# Antibody variants against a 14-3-3 protein

The target is a 14-3-3 domain-containing protein from Pentapetalae.

Target sequence: MGDYHRYLAEFRTAQDRKDAAEHTLTAYKAAQDIATSELPPTHPIRLGLALNFSVFYYEILNSPDRACSLAKQAFDEAIAELDTLGEESYKDSTLIMQLLRDNLTLWTSDMQDEGTEEIKEAAATKPAEEEKET

Starting antibody Fv, numbered sequentially along each chain: VH: QVQLVQSGAEVKKPGASVKVSCKASGYTFTTFEINWMRQAPGQGLEWMGWILPKNGATTYADKFQGRVTFTLDTSISTAYMELSRLRSDDTAVYYCARAYYSIEMLYVLDIWGQGTLVTVSS VL: DVVMTQSPLSLPVTLGQPASISCRSSQSVPPGRLESQLHWYLQKPGQSPQLLIYEVSNRFSGVPDRFSGSGSGTDFTLKISRVEAEDVGVYYCMQRLYSRSTFGQGTKLEIK

Every structure and binding outcome here comes from computation, not from measurement.

## The VH loops and CDR-L1

In the starting design, VH Tyr101 rests against target Ile79 and Ala80, and VH Leu106 against target Arg101. What happens with VH Tyr101Val and Leu106Ile together?

Prediction: A loss, so the start remains the working design. The mutant cannot be placed reliably on the target. Valine may be too short to replace the aromatic ring, though either mutation could be responsible.

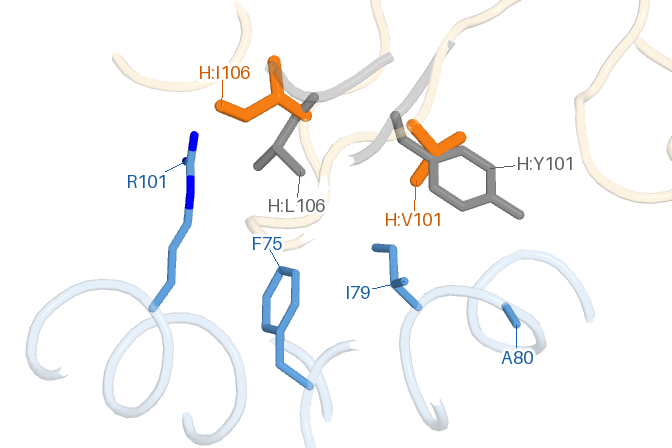
VH Tyr101Val and Leu106Ile on the earlier pose, with old side chains gray, new ones orange, and target Phe75, Ile79, Ala80 and Arg101 blue. Throughout, dashed lines are the polar contacts of just the one model drawn; only those that persist from model to model count as bonds in the text.

VH Asn55 only grazes target Thr84. How does VH Asn55Gln fare?

Prediction: A gain, and this mutant becomes the working design. The binder shifts, and VH Gln55 settles against target Thr84. One extra methylene probably gives the same neutral amide a better reach.

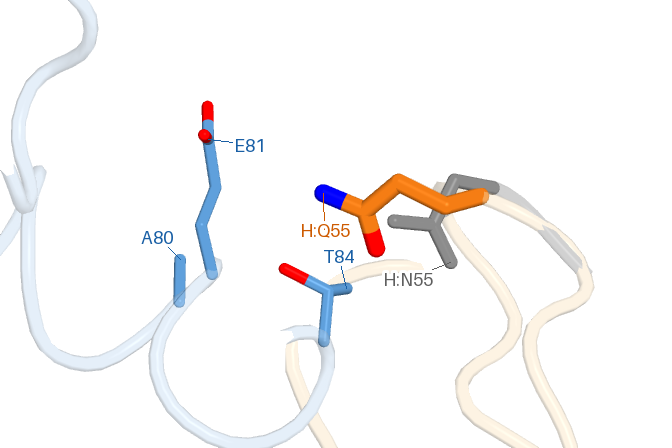
VH Asn55Gln near target Ala80, Glu81 and Thr84, overlaid on the new pose.

VH Leu52 brushes target Ala80 and Thr84, while VL Leu34 sits among target Phe75, Thr94, Met97 and Gln98. What follows from VH Leu52Lys with VL Leu34Ile?

Prediction: The pair brings a gain and is carried forward. In a shifted pose, VH Lys52 lies against target Ala80 and Asp83, forms a salt bridge with the latter, and hydrogen-bonds to the target backbone at Ile79 and Ala80. VL Ile34 keeps leucine's neighbours, while VL Ser99 loses a hydrogen bond to target Asp83. The lysine's polar contacts may help, but its contribution is not isolated.

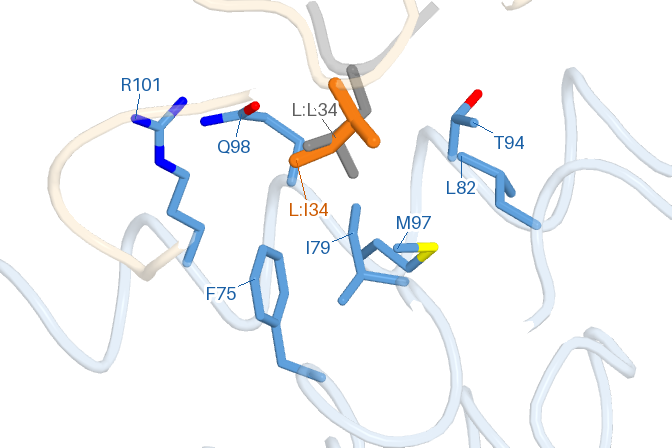
VL Leu34Ile among target Phe75, Thr94, Met97 and Gln98.

VH Tyr27 and Thr31, in CDR-H1, have no lasting contact with the target. What is the effect of VH Tyr27Phe and Thr31Ser?

Prediction: Little change, and neither is kept. VH Phe27 remains unengaged, and VH Ser31 just reaches target Thr134. A shift gives VH Ile103 added contacts with target Lys72, Asp76 and Arg101, without net benefit. Both mutated positions seem peripheral.

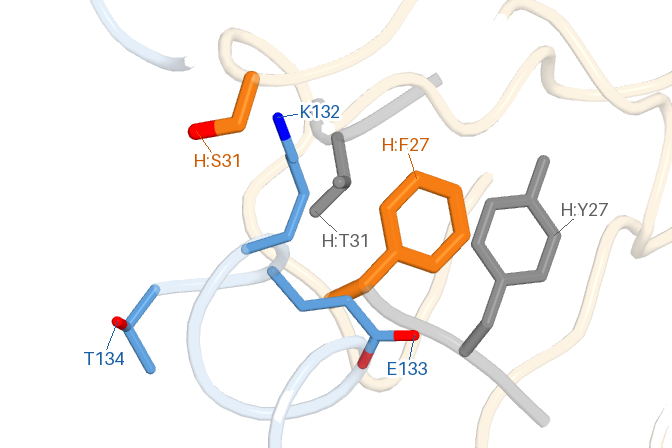
VH Thr31Ser and Tyr27Phe, with target Lys132, Glu133 and Thr134.

## CDR-L1 and the neighbouring VH loops

VH Tyr100 has no steady partner on the target, whereas VL Glu35 lies against target Tyr90 and Thr94. How do VH Tyr100Arg and VL Glu35Ser compare with the working design?

Prediction: A large loss, and both are dropped. VL Ser35 scarcely reaches those two residues, and VH Arg100 finds no partner. The pose moves, costing VH Lys52 some contacts, although VH Leu106 meets target Ile79 and VL Arg33 pairs with target Asp102. Serine may cover too little surface, or arginine may unsettle CDR-H3.

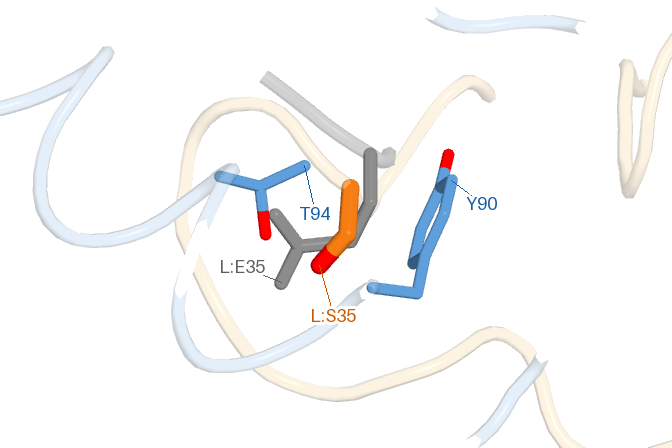
VL Glu35Ser beside target Tyr90 and Thr94.

VL Ile34 nestles among target Phe75, Thr94, Met97 and Gln98. What does VL Ile34Met do?

Prediction: The mutant comes out about level, so isoleucine stays. Methionine keeps those contacts, reaches target Leu82 and adds a backbone hydrogen bond to target Tyr90. As the binder shifts, VH Lys52 loses its hydrogen bond to target Ala80. The site appears to accept differently shaped hydrophobic side chains.

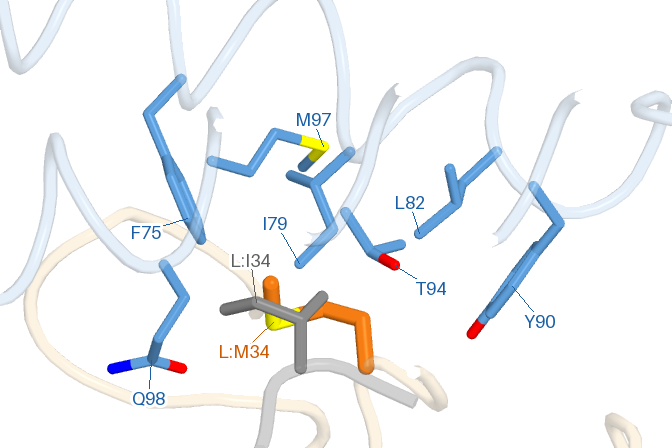
VL Ile34Met among target Phe75, Leu82, Tyr90, Thr94, Met97 and Gln98.

VL Gly32 makes glancing contact with target Gln98. What comes of VL Gly32Arg?

Prediction: No appreciable change, and glycine is retained. The pose shifts, and VL Arg32 forms a salt bridge with target Asp102. The cost of desolvating and ordering a long charged side chain may cancel the attraction.

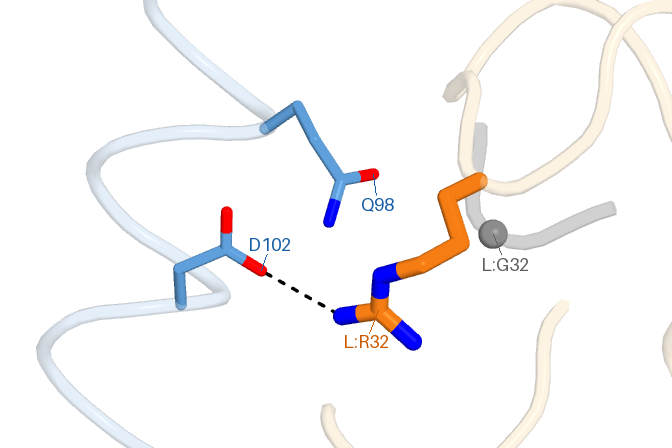
VL Gly32Arg with target Gln98 and Asp102.

## CDR-H2 and CDR-H3

VH Lys52 engages target Ile79, Ala80 and Asp83. VH Ile103 leans on target Phe75 and Leu104, with a backbone hydrogen bond to target Arg101. What happens with VH Lys52Leu and Ile103Val?

Prediction: A gain, and both enter the working design. VH Leu52 gives up the lysine's polar bonds and only brushes target Ala80 and Thr84. VH Val103 keeps isoleucine's contacts and adds packing against target Lys72 and Arg101, plus a backbone hydrogen bond to target Asp76. In the shifted pose, VH Glu104 forms a salt bridge with target Lys72, VH Gln55 meets target Thr84, and VL Gly32 makes a backbone hydrogen bond to target Gln98. The smaller valine may let CDR-H3 sit closer, although the two mutations cannot be separated.

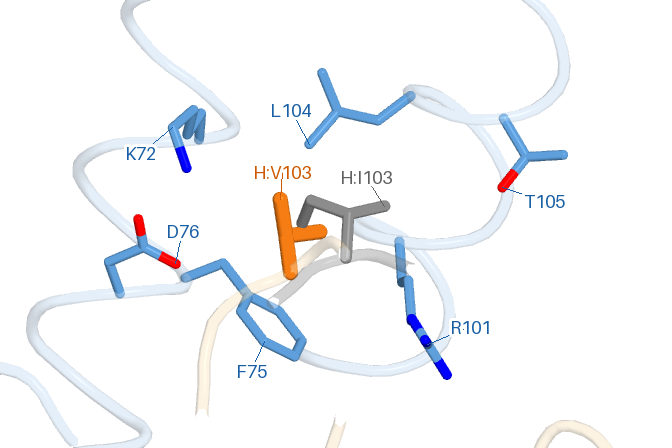
VH Ile103Val among target Lys72, Phe75, Asp76, Arg101 and Leu104.

VH Ala57 lightly touches target Thr84, and VH Tyr107 presses against target Ile79. How does a mutant with VH Ala57Gly and Tyr107Leu fare?

Prediction: It suffers a large loss and is set aside. Neither new residue holds a target contact, and VH Val103 loses its packing against target Lys72 and Arg101 and its bond to target Asp76. The tyrosine ring may brace CDR-H3, and glycine may also loosen CDR-H2.

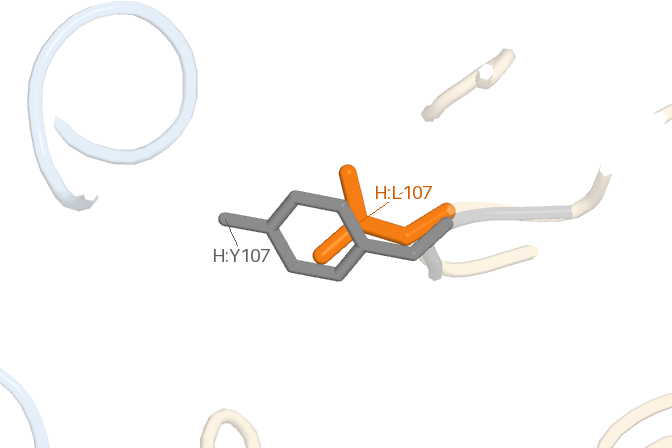
VH Tyr107Leu overlaid on the new pose, with no target residue near enough to draw.

## CDR-L3, CDR-L1 and CDR-H3

VH Met105 grazes target Arg101, and VL Tyr98 rests on target Tyr90. VL Gly32 and Ile34 make backbone hydrogen bonds to target Gln98, with the isoleucine filling the site by target Phe75 and Met97. What results from VH Met105Glu plus VL Gly32Tyr, Ile34Asp and Tyr98Leu?

Prediction: A large loss, with no dependable pose, so none is kept. Burying aspartate's charge in a largely hydrophobic site is a plausible cause, but any of the four could contribute.

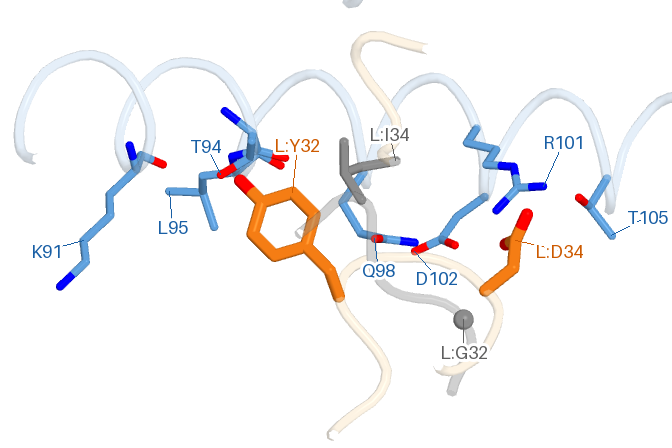
VL Ile34Asp and Gly32Tyr on the earlier pose, near target Thr94, Gln98, Arg101 and Asp102.

VL Arg96 forms a salt bridge with target Asp83. What is the effect of VL Arg96Lys?

Prediction: Essentially no change, so the working design keeps arginine. Lysine preserves the bridge, suggesting that either positive side chain serves. VH Tyr107 and VL Tyr98 pick up contacts, while VH Gln55, VL Ile34 and VL Ser99 give some up.

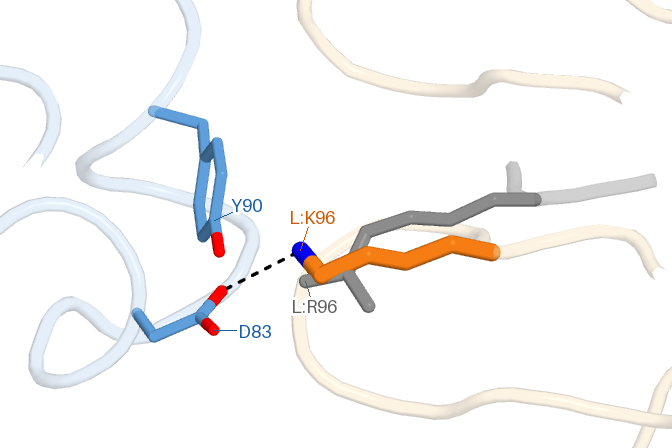
VL Arg96Lys beside target Asp83 and Tyr90.

VH Tyr101 and Tyr107 both contact target Ile79, the former also covering target Ala80. VH Ser102 skims target Lys72, Phe75 and Asp76, and VL Ile34 sits by target Phe75 and Met97. What follows from VH Tyr101Lys, Ser102Gly and Tyr107Ile with VL Ile34Asp?

Prediction: The loss is large, and the mutant is discarded. No trustworthy pose emerges, so contacts cannot explain it. Removing two aromatic rings and putting a charge in a nonpolar site are both reasonable suspects.

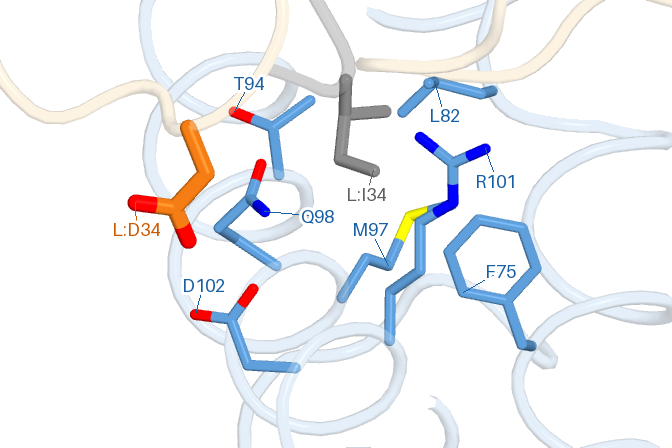
VL Ile34Asp on the earlier pose, among target Phe75, Thr94, Met97 and Gln98.

VL Arg33 brushes target Gln98, VL Glu35 lies on target Tyr90, VL Arg96 pairs with target Asp83, and VL Ser101 has no regular contact. How do VL Arg33Ser, Glu35Ile, Arg96Lys and Ser101Tyr fare together?

Prediction: They give a gain, and all four join the working design. VL Ile35 spreads across target Tyr90, Lys91 and Thr94, while VL Lys96 keeps the salt bridge and hydrogen-bonds to target Tyr90. VL Ser33 and Tyr101 only graze target Gln98 and Asp83, respectively. VH Tyr107 and VL Tyr98 add contacts as VH Gln55 and VL Ser99 shed some. Since lysine alone changed little, the broader nonpolar packing of VL Ile35 is a likely but unproven explanation.

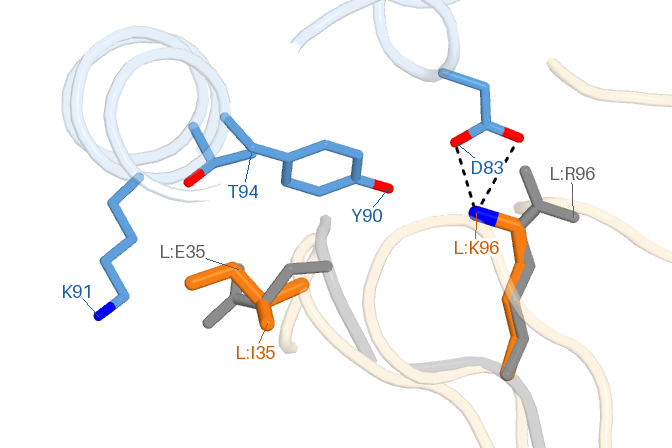
VL Glu35Ile and Arg96Lys overlaid on the new pose, with target Asp83, Tyr90, Lys91 and Thr94.

## CDR-L1 and CDR-H1

VL Ile34 still contacts target Phe75, Thr94, Met97 and Gln98. What does VL Ile34Asn do?

Prediction: This single mutation causes a large loss, so isoleucine stays. VL Asn34 retains only a faint contact with target Gln98. The binder shifts, and VL Gly32, Lys96 and Tyr98 lose hydrogen bonds, although VH Glu104 and Leu106 find new contacts. A polar amide probably suits this site poorly, consistent with the losses in both mutants carrying aspartate here.

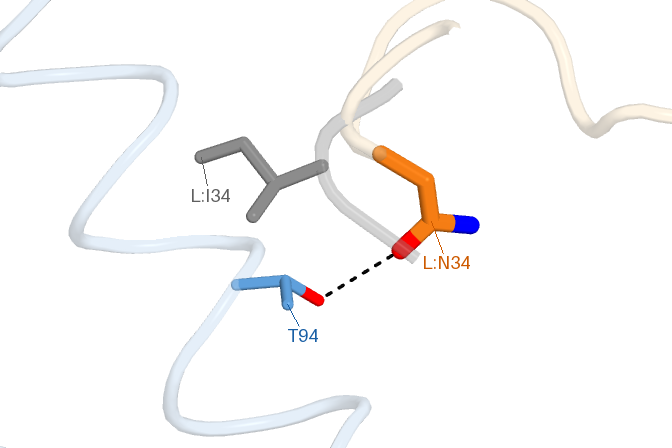
VL Ile34Asn near target Thr94, overlaid on the new pose.

VH Thr28 makes no sustained contact with the target. What comes of VH Thr28Tyr?

Prediction: Neither gain nor loss, and threonine remains. Tyrosine also finds no steady partner, presumably because this position lies outside the interface.

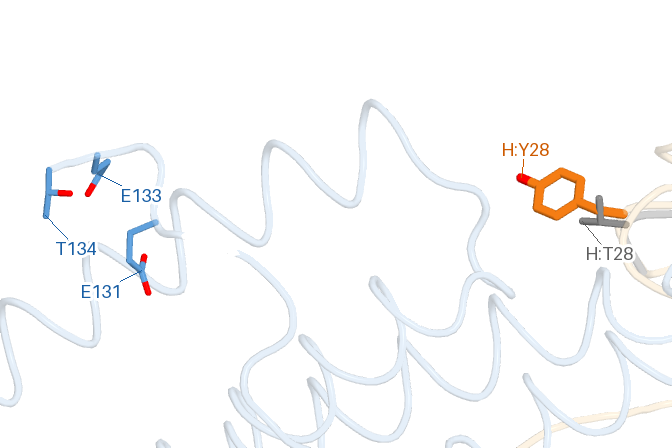
VH Thr28Tyr, with target Glu131, Glu133 and Thr134.

With VL Ile34 seated against target Phe75, Thr94, Met97 and Gln98, how does VL Ile34Leu compare?

Prediction: The two are about even, and the working design is unchanged. Leucine touches the same residues, suggesting that hydrophobic bulk matters more here than where the side chain branches.

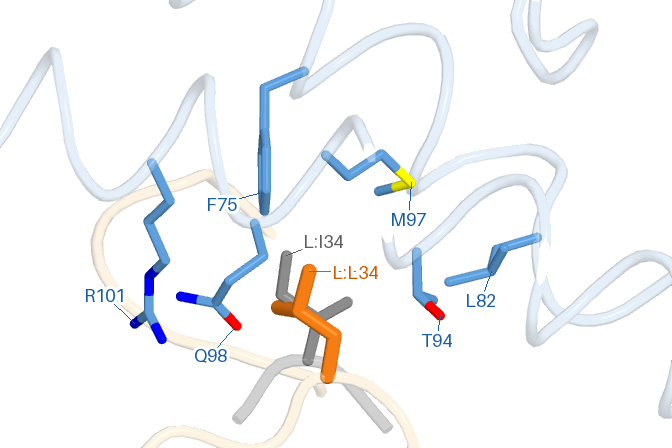
VL Ile34Leu among target Phe75, Thr94, Met97 and Gln98.

VH Tyr27 has no stable target contact, and VL Ser33 just reaches target Gln98. What happens with VH Tyr27Trp and VL Ser33Thr?

Prediction: Little changes, and neither is adopted. VH Trp27 stays unengaged, and VL Thr33 keeps the same light touch. Neither side chain appears to contribute much.

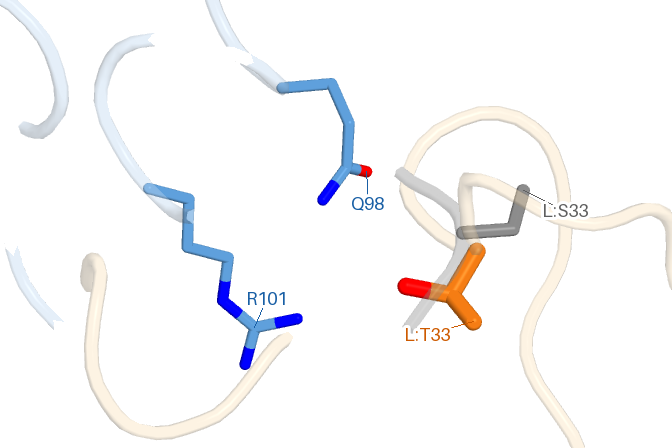
VL Ser33Thr near target Gln98 and Arg101.

## The whole interface

The best design of the series carries VH Asn55Gln and Ile103Val with VL Arg33Ser, Leu34Ile, Glu35Ile, Arg96Lys and Ser101Tyr. It shows a large predicted gain over the start, and its interface is modelled with confidence.

Final sequence: VH: QVQLVQSGAEVKKPGASVKVSCKASGYTFTTFEINWMRQAPGQGLEWMGWILPKQGATTYADKFQGRVTFTLDTSISTAYMELSRLRSDDTAVYYCARAYYSVEMLYVLDIWGQGTLVTVSS VL: DVVMTQSPLSLPVTLGQPASISCRSSQSVPPGSIISQLHWYLQKPGQSPQLLIYEVSNRFSGVPDRFSGSGSGTDFTLKISRVEAEDVGVYYCMQKLYSRYTFGQGTKLEIK

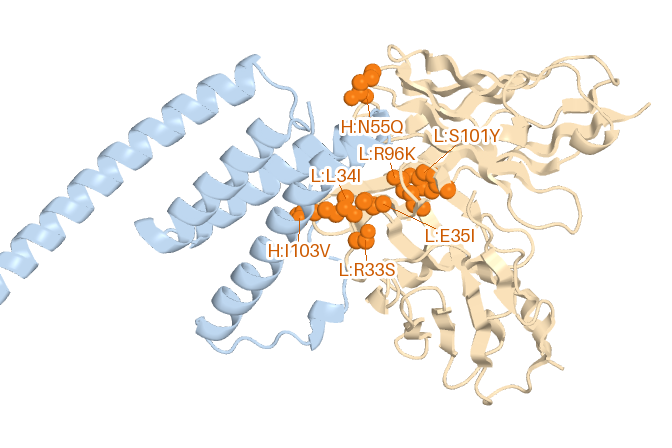
The final complex, with the target pale blue, the binder pale orange and side chains that differ from the start as orange spheres.

The predictions favor nonpolar side chains against this target's helices. The clearest case is VL position 34, where isoleucine, leucine or methionine suits the site around target Phe75 and Met97. Combined mutations also point to isoleucine at VL 35 against target Tyr90, Lys91 and Thr94, and to a compact valine at VH 103 by target Phe75 and Leu104. Tyrosines at VH 101 and 107 cover target Ile79, and another at VL 98 covers target Tyr90.

Around this core, the favored design matches the target's charges. VH Glu104 pairs with target Lys72, VL Glu55 with target Arg101, and lysine or arginine at VL 96 with target Asp83. Glutamine is preferred over asparagine at VH 55, although its packing against target Thr84 does not persist.

The predictions argue against asparagine at VL 34 and, less directly, against aspartate there, serine at VL 35 or replacing the contacting tyrosines. The CDR-H1 mutations tried offer little, and an extra salt bridge does not by itself ensure a predicted gain.